# Fitting a nanobody to a winged helix-turn-helix regulator

A methionine lies midway along a helical stretch of the target, with hydrophobic side chains to one side and basic ones to the other. The target is a winged helix-turn-helix transcriptional regulator from a Xanthomonadales bacterium, and the binder is a nanobody. All structures and binding outcomes here come from computation, not measurement.

Target sequence: MYRIFIYRISTKNEFILNMVMSKAKDKRAARYFKALGHPVRIQIVRQLNDYGACFGGDISSQLPVAPSTTSQHLKILKDAGVITGTIDGPRRCYCIRKEALLDLKDWLKTL

Starting nanobody: EVQLVESGGGLVQAGGSLRLSCVASGIKVSDNSLAWYRQPPGNERDWVATIDKDITIYADSVKGRFTVSRDNAKNTLYLQMNSLEPEDTATYYCWDYEWGIWGQGTLVTVSS

Folding the sequences together gives this model.
């Protein structure tokens, strides 16, 4: 079902705005799915979700990969906006970005 | 890492003009679909304008008075507001469709 949240807009602009919004939501979902499309990154997301807060340690000790590989996976998740915070150095504090998971849930409902 | 920071709000008399700025980081304003929204005191956010590539569209209430533009070198989106009315009083927000993020907003007060 198609839903229009257009206030005080002509029918032509309504069509254009809905096309822009739909395309942008698909690009956003594709970015998140690409970032989550790896078993290690799924494990990272599950562990961060189970922790329930911003994590201040080195998550690589809980993963079946080397620390350098863990850092690459964290960067992919952060660059996509799935996680937020500081992922390197002595002041690590990173967590799931809840808005990203909500966006994915909402996008899936449109299928 | 992606941020939008609005500025340029202030107090202006009816009939006046202001230009708002939205400085982006972590994205390129040339690549993304962006919008201006506004929230009048005590009300919900209302759509003002959208820019997507070469297309700009406006809410009927601001058409002909407001113009969206961008400066790709400064990675900045602008909202030029002319012929301001007291009903334009609101906090103005920049929005990125592809990241689903807002700026912090900038307050515009139009006095009669």
């Amino acid at each position: 079902m198609y839903r229009i949240f257009i206030y005080r807009i002509s029918t032509k602009n309504e069509f254009i705005l809905n096309m822009v919004m739909s395309k942008a939501k698909d690009k956003r979902a594709a970015r998140y799915f690409k970032a989550l499309g790896h078993p290690v990154r799924i494990q990272i997301v599950r562990q961060l979700n189970d922790y329930g807060a911003c994590f201040g340690g080195d998550i690589s000790s809980q993963l079946p990969v080397a620390p350098s590989t863990t850092s690459q996976h964290l960067k992919i998740l952060k660059d996509a906006g799935v996680i937020t915070g500081t992922i390197d150095g002595p002041r690590r504090c990173y967590c799931i970005r809840k808005e990203a998971l909500l966006d994915l849930k909402d996008w899936l409902k449109t299928l | 890492e992606v941020q939008l920071v609005e500025s340029g709000g202030g107090l202006v008399q009816a009939g006046g003009s202001l230009r708002l700025s939205c400085v982006a980081s972590g994205i390129k304003v040339s690549d993304n679909s962006l919008a201006w929204y506004r929230q009048p005191p005590g009300n919900e956010r209302d759509w003002v304008a959208t820019i997507d590539k070469d297309i700009t569209i406006y809410a009927d209430s601001v058409k002909g008075r407001f113009t969206v533009s961008r400066d790709n070198a400064k990675n900045t989106l602008y909202l030029q507001m002319n012929s301001l009315e007291p009903e334009d009083t609101a906090t103005y927000y920049c929005w990125d469709y592809e990241w689903g993020i807002w700026g912090q907003g900038t307050l515009v007060t139009v006095s009669s």

Numbering is sequential along each chain and follows no antibody scheme. Initially, nanobody W47, T50 and I57 meet target L17, while nanobody Y97 covers target V20, A24 and that methionine, M21. Nanobody E98 and W99 reach the target's basic K27 and R31. Each trial mutates the parent sequence, meaning the best design so far, and is compared with it.

## Trial 1: S33M+I55V

What follows from a longer side chain in CDR1 and a shorter one in CDR2?

Prediction: S33M+I55V scores far below the parent sequence. Nanobody S33 and I55 only graze target V20 and I16, respectively. The variant cannot be placed reliably on the target, so contacts do not explain the drop.

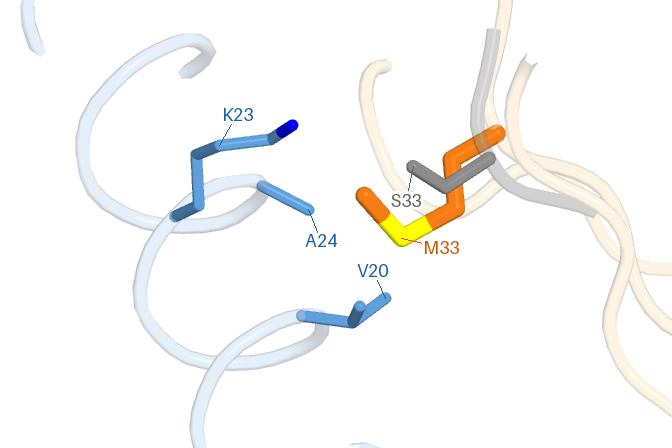
S33M with the old side chain in gray, the new one in orange, and target V20, K23 and A24 in blue. These views use one predicted model apiece and draw its polar contacts as dashes; the text counts only contacts that most of the models share.

## Trial 2: S33V+W99Q

How does a valine in CDR1 fare alongside a glutamine in CDR3?

Prediction: S33V+W99Q is predicted to bind worse. In the parent sequence, S33 brushes target V20, and W99 rests against target R31 and A80. Glutamine lacks the broad ring that suits an arginine neighbor, which may matter, but the variant's pose is uncertain and neither mutation is isolated.

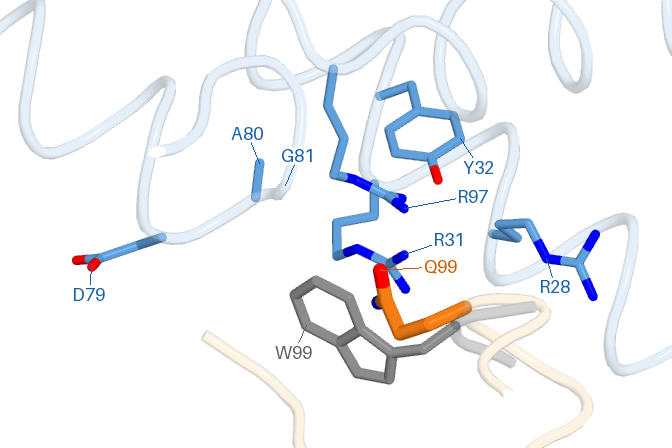
W99Q overlaid on the parent pose, near target R31, Y32, A80 and R97.

## Trial 3: E98D+G100N

What happens when a CDR3 acid is shortened and a nearby glycine becomes asparagine?

Prediction: E98D+G100N is favored by the calculation and becomes the parent sequence. Nanobody D98 keeps the salt bridge to target K27 and the backbone hydrogen bond to R31, though it gives up glutamate's packing and its bond to R28. Where G100 hardly reached target R28, N100 lies against R28 and D103 and hydrogen bonds to the latter.

Elsewhere, nanobody W95 gains target M21, W99 gains a backbone hydrogen bond to target R97, and W47 leaves target I9. Nanobody K53 also moves clear of the like-charged target K23. The amide's new contacts plausibly help, but the credit belongs to the pair.

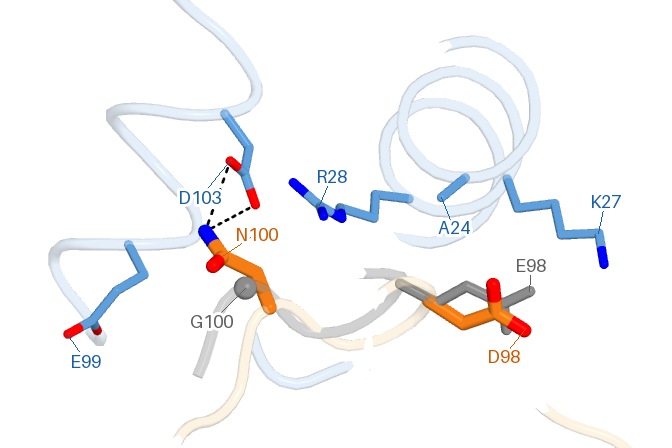
E98D+G100N beside target K27, R28 and D103.

## Trial 4: T50N+Y97H

What is the effect of asparagine in CDR2 together with histidine in CDR3?

Prediction: The calculation strongly disfavors T50N+Y97H. Nanobody T50 had touched target L17, and Y97 had covered target V20, M21 and A24. No dependable pose emerges, but more polar side chains are probably a poor match for this hydrophobic surface.

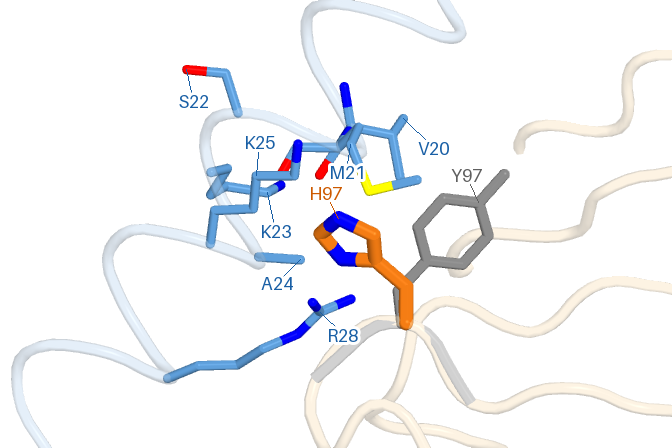
Y97H superimposed on the parent pose, with target V20, M21, A24 and R28.

## Trial 5: Y97S

How does the design respond when this CDR3 tyrosine shrinks to serine?

Prediction: Y97S is predicted to weaken binding. Serine preserves the backbone hydrogen bond to target R28 but loses the ring's contacts with V20, M21 and A24. The salt bridge from nanobody D52 to target K23 also disappears. The backbone bond apparently cannot stand in for hydrophobic coverage.

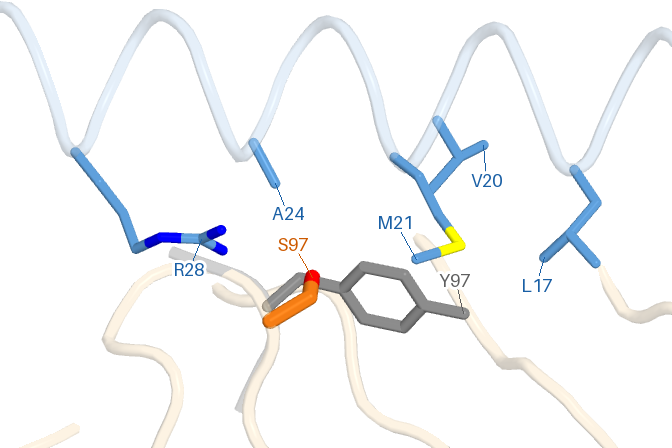
Y97S facing target V20, M21, A24 and R28.

## Trial 6: Y97D+I101E

What do two additional acids in CDR3 do?

Prediction: Y97D+I101E is far inferior by the score. Nanobody I101 had only skimmed target R97, whereas Y97 had covered the patch around target M21. The variant has no trustworthy pose. Although the site is rich in basic residues, putting a carboxylate over its nonpolar part is likely to be costly.

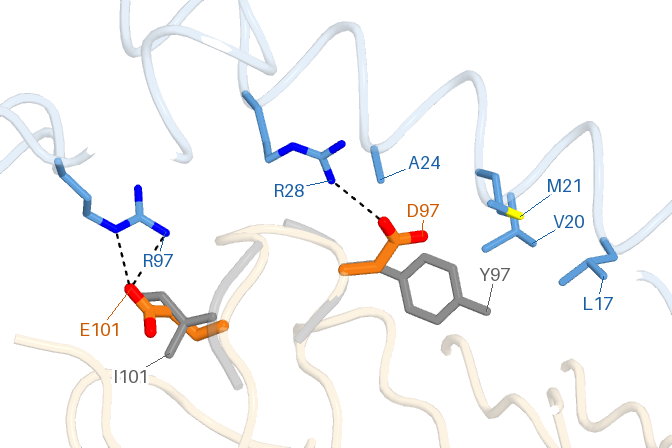
Y97D+I101E with target V20, M21, A24 and R97.

## Trial 7: S33F+W95L

What if CDR1 gains an aromatic residue while CDR3 gives one up?

Prediction: S33F+W95L is predicted to bind much worse. F33 reaches target V20, K23 and A24, well beyond serine's range, but L95 has no lasting contact to replace tryptophan's with target M21. Nanobody D52 also leaves target V20, while W99 gains target G81. Either uncovering the methionine or crowding position 33 could be responsible.

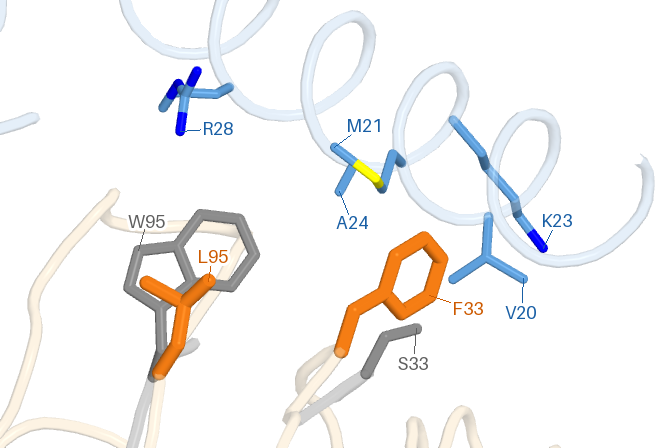
S33F+W95L among target V20, M21, K23 and A24.

## Trial 8: Y97Q+D98G

How do glutamine and glycine perform at neighboring CDR3 positions?

Prediction: Y97Q+D98G scores far below the parent sequence. The mutations remove both the ring over target M21 and the charge paired with target K27, and glycine may loosen the loop. These explanations remain inferences, since the variant's placement is unresolved.

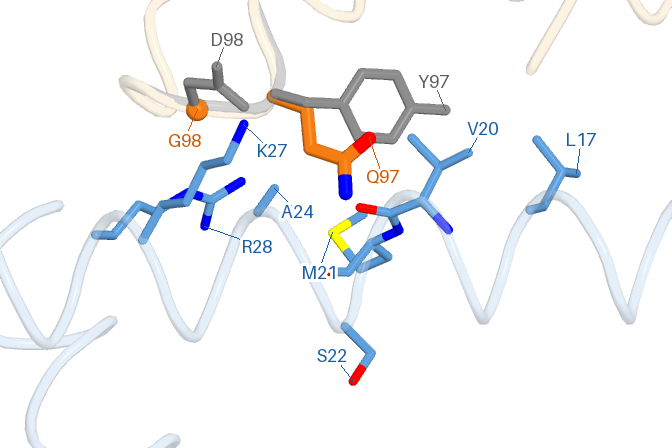
Y97Q+D98G laid onto the parent pose, near target M21, A24, K27 and R28.

## Trial 9: S33Y+T50I

What comes of enlarging two small hydroxyl-bearing residues in CDR1 and CDR2?

Prediction: S33Y+T50I is heavily disfavored by the calculation. The original serine and threonine sit by target V20 and L17, respectively. Extra bulk might prevent the nanobody from seating against the helix, though there is no reliable pose to confirm it.

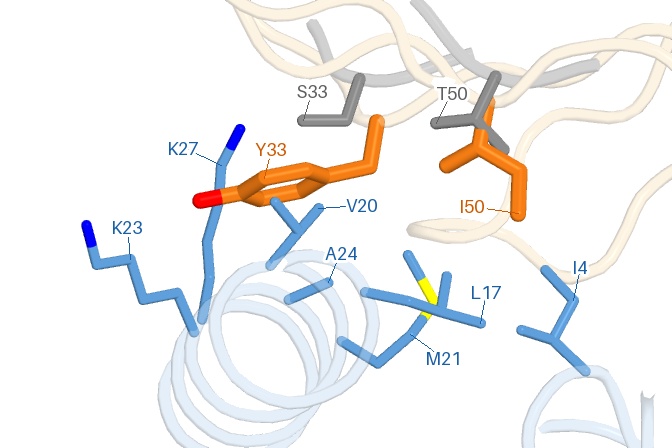
S33Y+T50I with target L17, V20, M21 and K23.

## Trial 10: T50F

How does phenylalanine compare with threonine at this CDR2 position?

Prediction: T50F is predicted to weaken binding greatly. The ring keeps target L17 and adds V20 and M21, but the nanobody shifts. Despite new contacts elsewhere, its Y97 loses target V20, N100 loses target R28, and D52 loses the salt bridge to target K23. Better local packing seems to come at the expense of the overall fit.

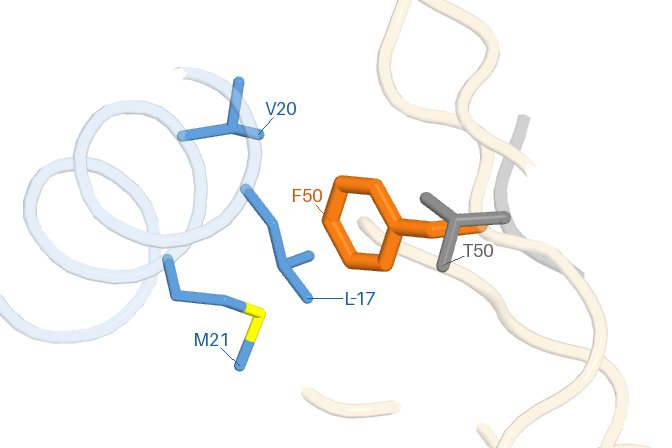
T50F against target L17, V20 and M21.

## Trial 11: N100Q

What difference does one more methylene make to the CDR3 amide?

Prediction: By the score, N100Q is far inferior. Like asparagine, glutamine contacts target R28 and hydrogen bonds to D103, so its own contacts explain little. Although nanobody D31 gains a backbone hydrogen bond to target K27, W95 loses target M21, Y97 loses target A24, and D98 loses its bond to target R31. The longer side chain may push the rest of CDR3 out of place.

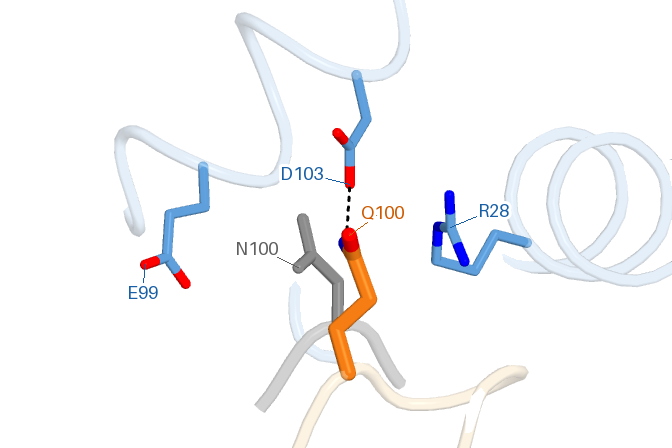
N100Q near target R28, E99 and D103.

## Trial 12: D98P

What happens when proline replaces this CDR3 aspartate?

Prediction: D98P scores far below the parent sequence. Aspartate had supplied a salt bridge to target K27 and a backbone hydrogen bond to R31, and the variant finds no convincing pose. Proline removes the charge and the backbone NH and restricts the loop's shape, any of which could contribute.

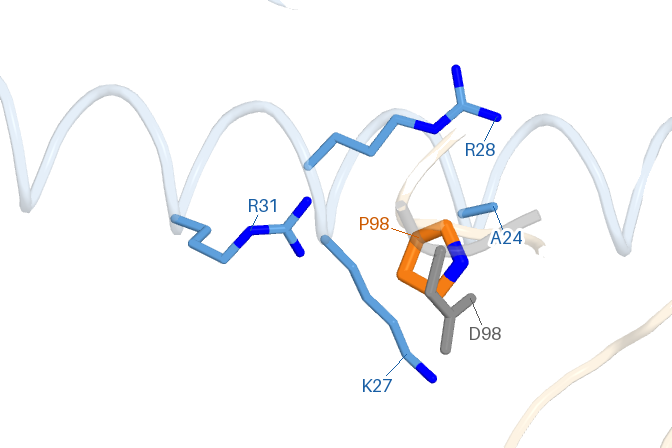
D98P overlaid on the parent pose, with target A24, K27, R28 and R31.

## Trial 13: D52F+N100Q

How does the longer CDR3 amide fare when paired with a phenylalanine in CDR2?

Prediction: D52F+N100Q scores about level with the parent sequence, which is retained. F52 keeps target V20 and replaces the salt bridge to K23 with packing. Q100 touches target R28 but not D103, and CDR3 again loses contacts with target M21 and A24. Since N100Q alone is strongly disfavored, D52F appears to compensate.

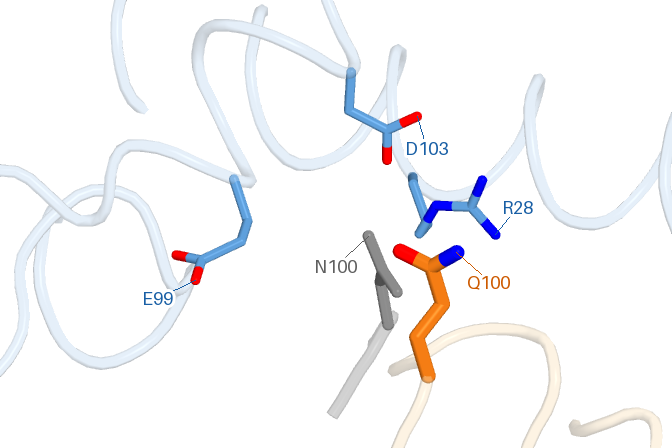
The N100Q mutation of this pair, beside target R28, E99 and D103.

## Trial 14: I57V+N100P

What results from trimming a CDR2 isoleucine and placing proline at position 100?

Prediction: I57V+N100P leaves predicted binding about unchanged and is not carried forward. V57 keeps target I16 and trades L17 for N13. P100 loses target D103 but retains R28 and forms a backbone hydrogen bond to R97. Nanobody T50 and W99 gain contacts, while W95 loses target M21. Gains and losses may cancel, suggesting that the D103 bond is replaceable.

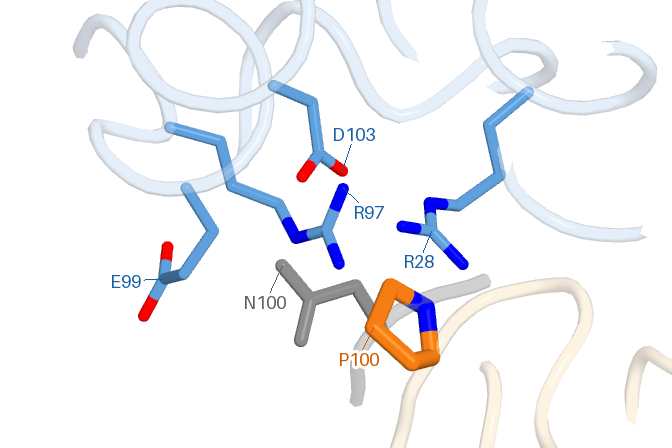
N100P with target R28, R97, E99 and D103.

## Trial 15: D52F

What does the CDR2 phenylalanine do on its own?

Prediction: D52F is predicted to strengthen binding and joins E98D+G100N in the parent sequence. Aspartate had touched target V20 and paired with K23. Phenylalanine instead spans target I16 and V20, and nanobody I57 picks up target N13. Burying nonpolar surface probably outweighs the lost salt bridge, whose charges can also be satisfied by water.

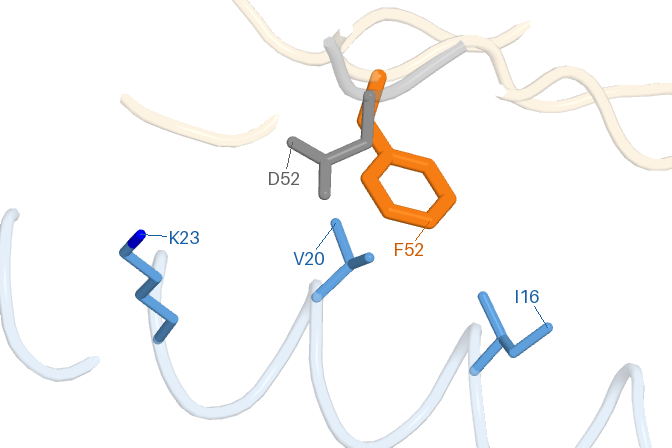
D52F alongside target I16, V20 and K23.

## Trial 16: S33V

How does valine alone perform at this CDR1 position?

Prediction: S33V is predicted to bind much worse than the new parent sequence. Serine only grazed target V20, whereas valine engages M21 and the nanobody changes position. Its F52 and I57 lose target I16 and its W47 loses target L17, although F52 and I55 find other contacts. Even modest bulk here seems to disturb the seating of CDR2.

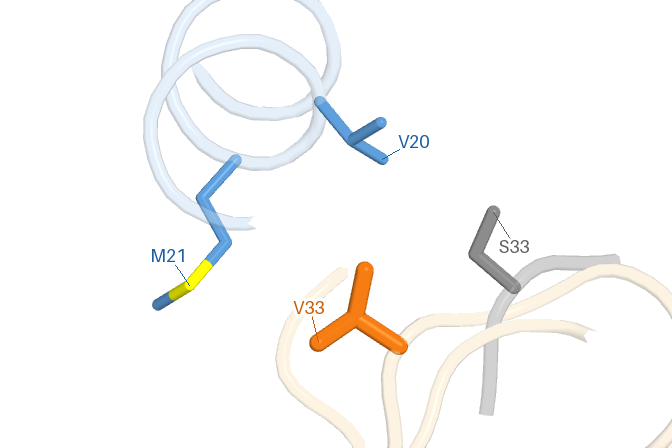
S33V next to target V20 and M21.

## Trial 17: D98E+N100G

With F52 present, what happens when CDR3 returns to its starting sequence?

Prediction: The calculation strongly disfavors D98E+N100G. E98 keeps the backbone hydrogen bond to target R31 but lacks the K27 salt bridge. G100 keeps its backbone bond to target R97 but loses R28 and D103. Nanobody W95 also leaves target M21, while F52 adds target M19. The D98 and N100 pair is thus favored with either residue tested at position 52.

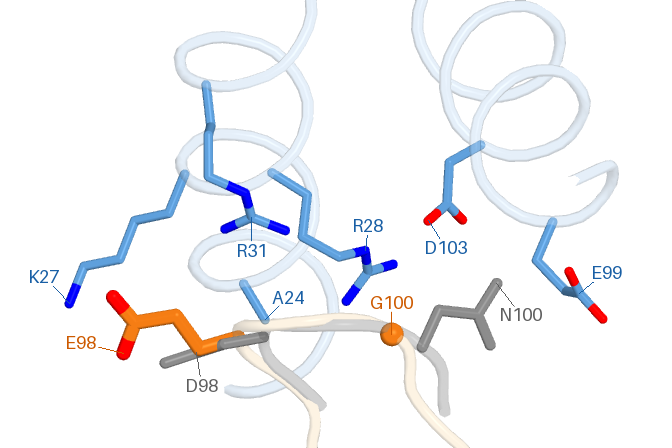
D98E+N100G among target K27, R28, R31 and D103.

## Trial 18: Y97Q

What does glutamine do at position 97 when D98 stays in place?

Prediction: Y97Q scores far below the parent sequence. Glutamine still meets target M21 and A24 and keeps the backbone hydrogen bond to R28, but misses V20. Nanobody F52 also loses target I16, and N100 loses its bond to target R97. A flexible polar amide seems a poor substitute for a ring on this patch.

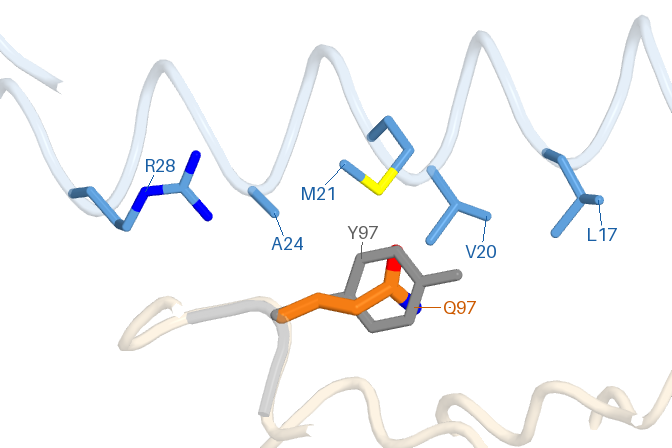
Y97Q facing target V20, M21, A24 and R28.

## What this target wants from a binder

The best design is D52F+E98D+G100N, from trial 15. It scores far above the starting nanobody, and its interface is modelled with moderate confidence.

Final nanobody: EVQLVESGGGLVQAGGSLRLSCVASGIKVSDNSLAWYRQPPGNERDWVATIFKDITIYADSVKGRFTVSRDNAKNTLYLQMNSLEPEDTATYYCWDYDWNIWGQGTLVTVSS

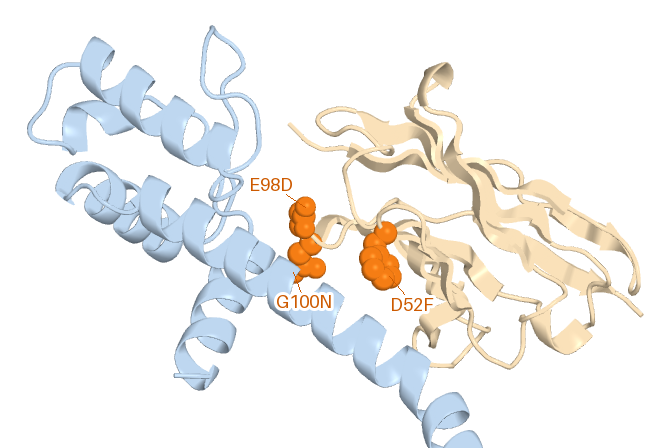
The final complex, with the target in pale blue, the nanobody in pale orange and the side chains of D52F+E98D+G100N as orange spheres.

The predictions favor aromatic coverage of the target's hydrophobic helix face. Nanobody F52 covers target I16 and V20, while Y97 covers target V20, M21 and A24. Nanobody W47, I57 and W95 complete this surface, though none is mutated alone.

At the polar end, they favor D98 and N100 together: a short acid for target K27 and a short amide for target R28 and D103. Between them, nanobody W99 lies against target R31 and A80, and backbone hydrogen bonds link the loop to target R28, R31 and R97. Proline at position 100 is tolerated alongside I57V, whereas glutamine alone is strongly disfavored.

The predictions also favor keeping nanobody S33 and T50 small, and they argue against polar replacements for Y97 or proline at position 98. An added contact is best judged by what happens to the whole interface, because larger side chains at positions 33 and 50 can touch more of the target while predicted binding falls.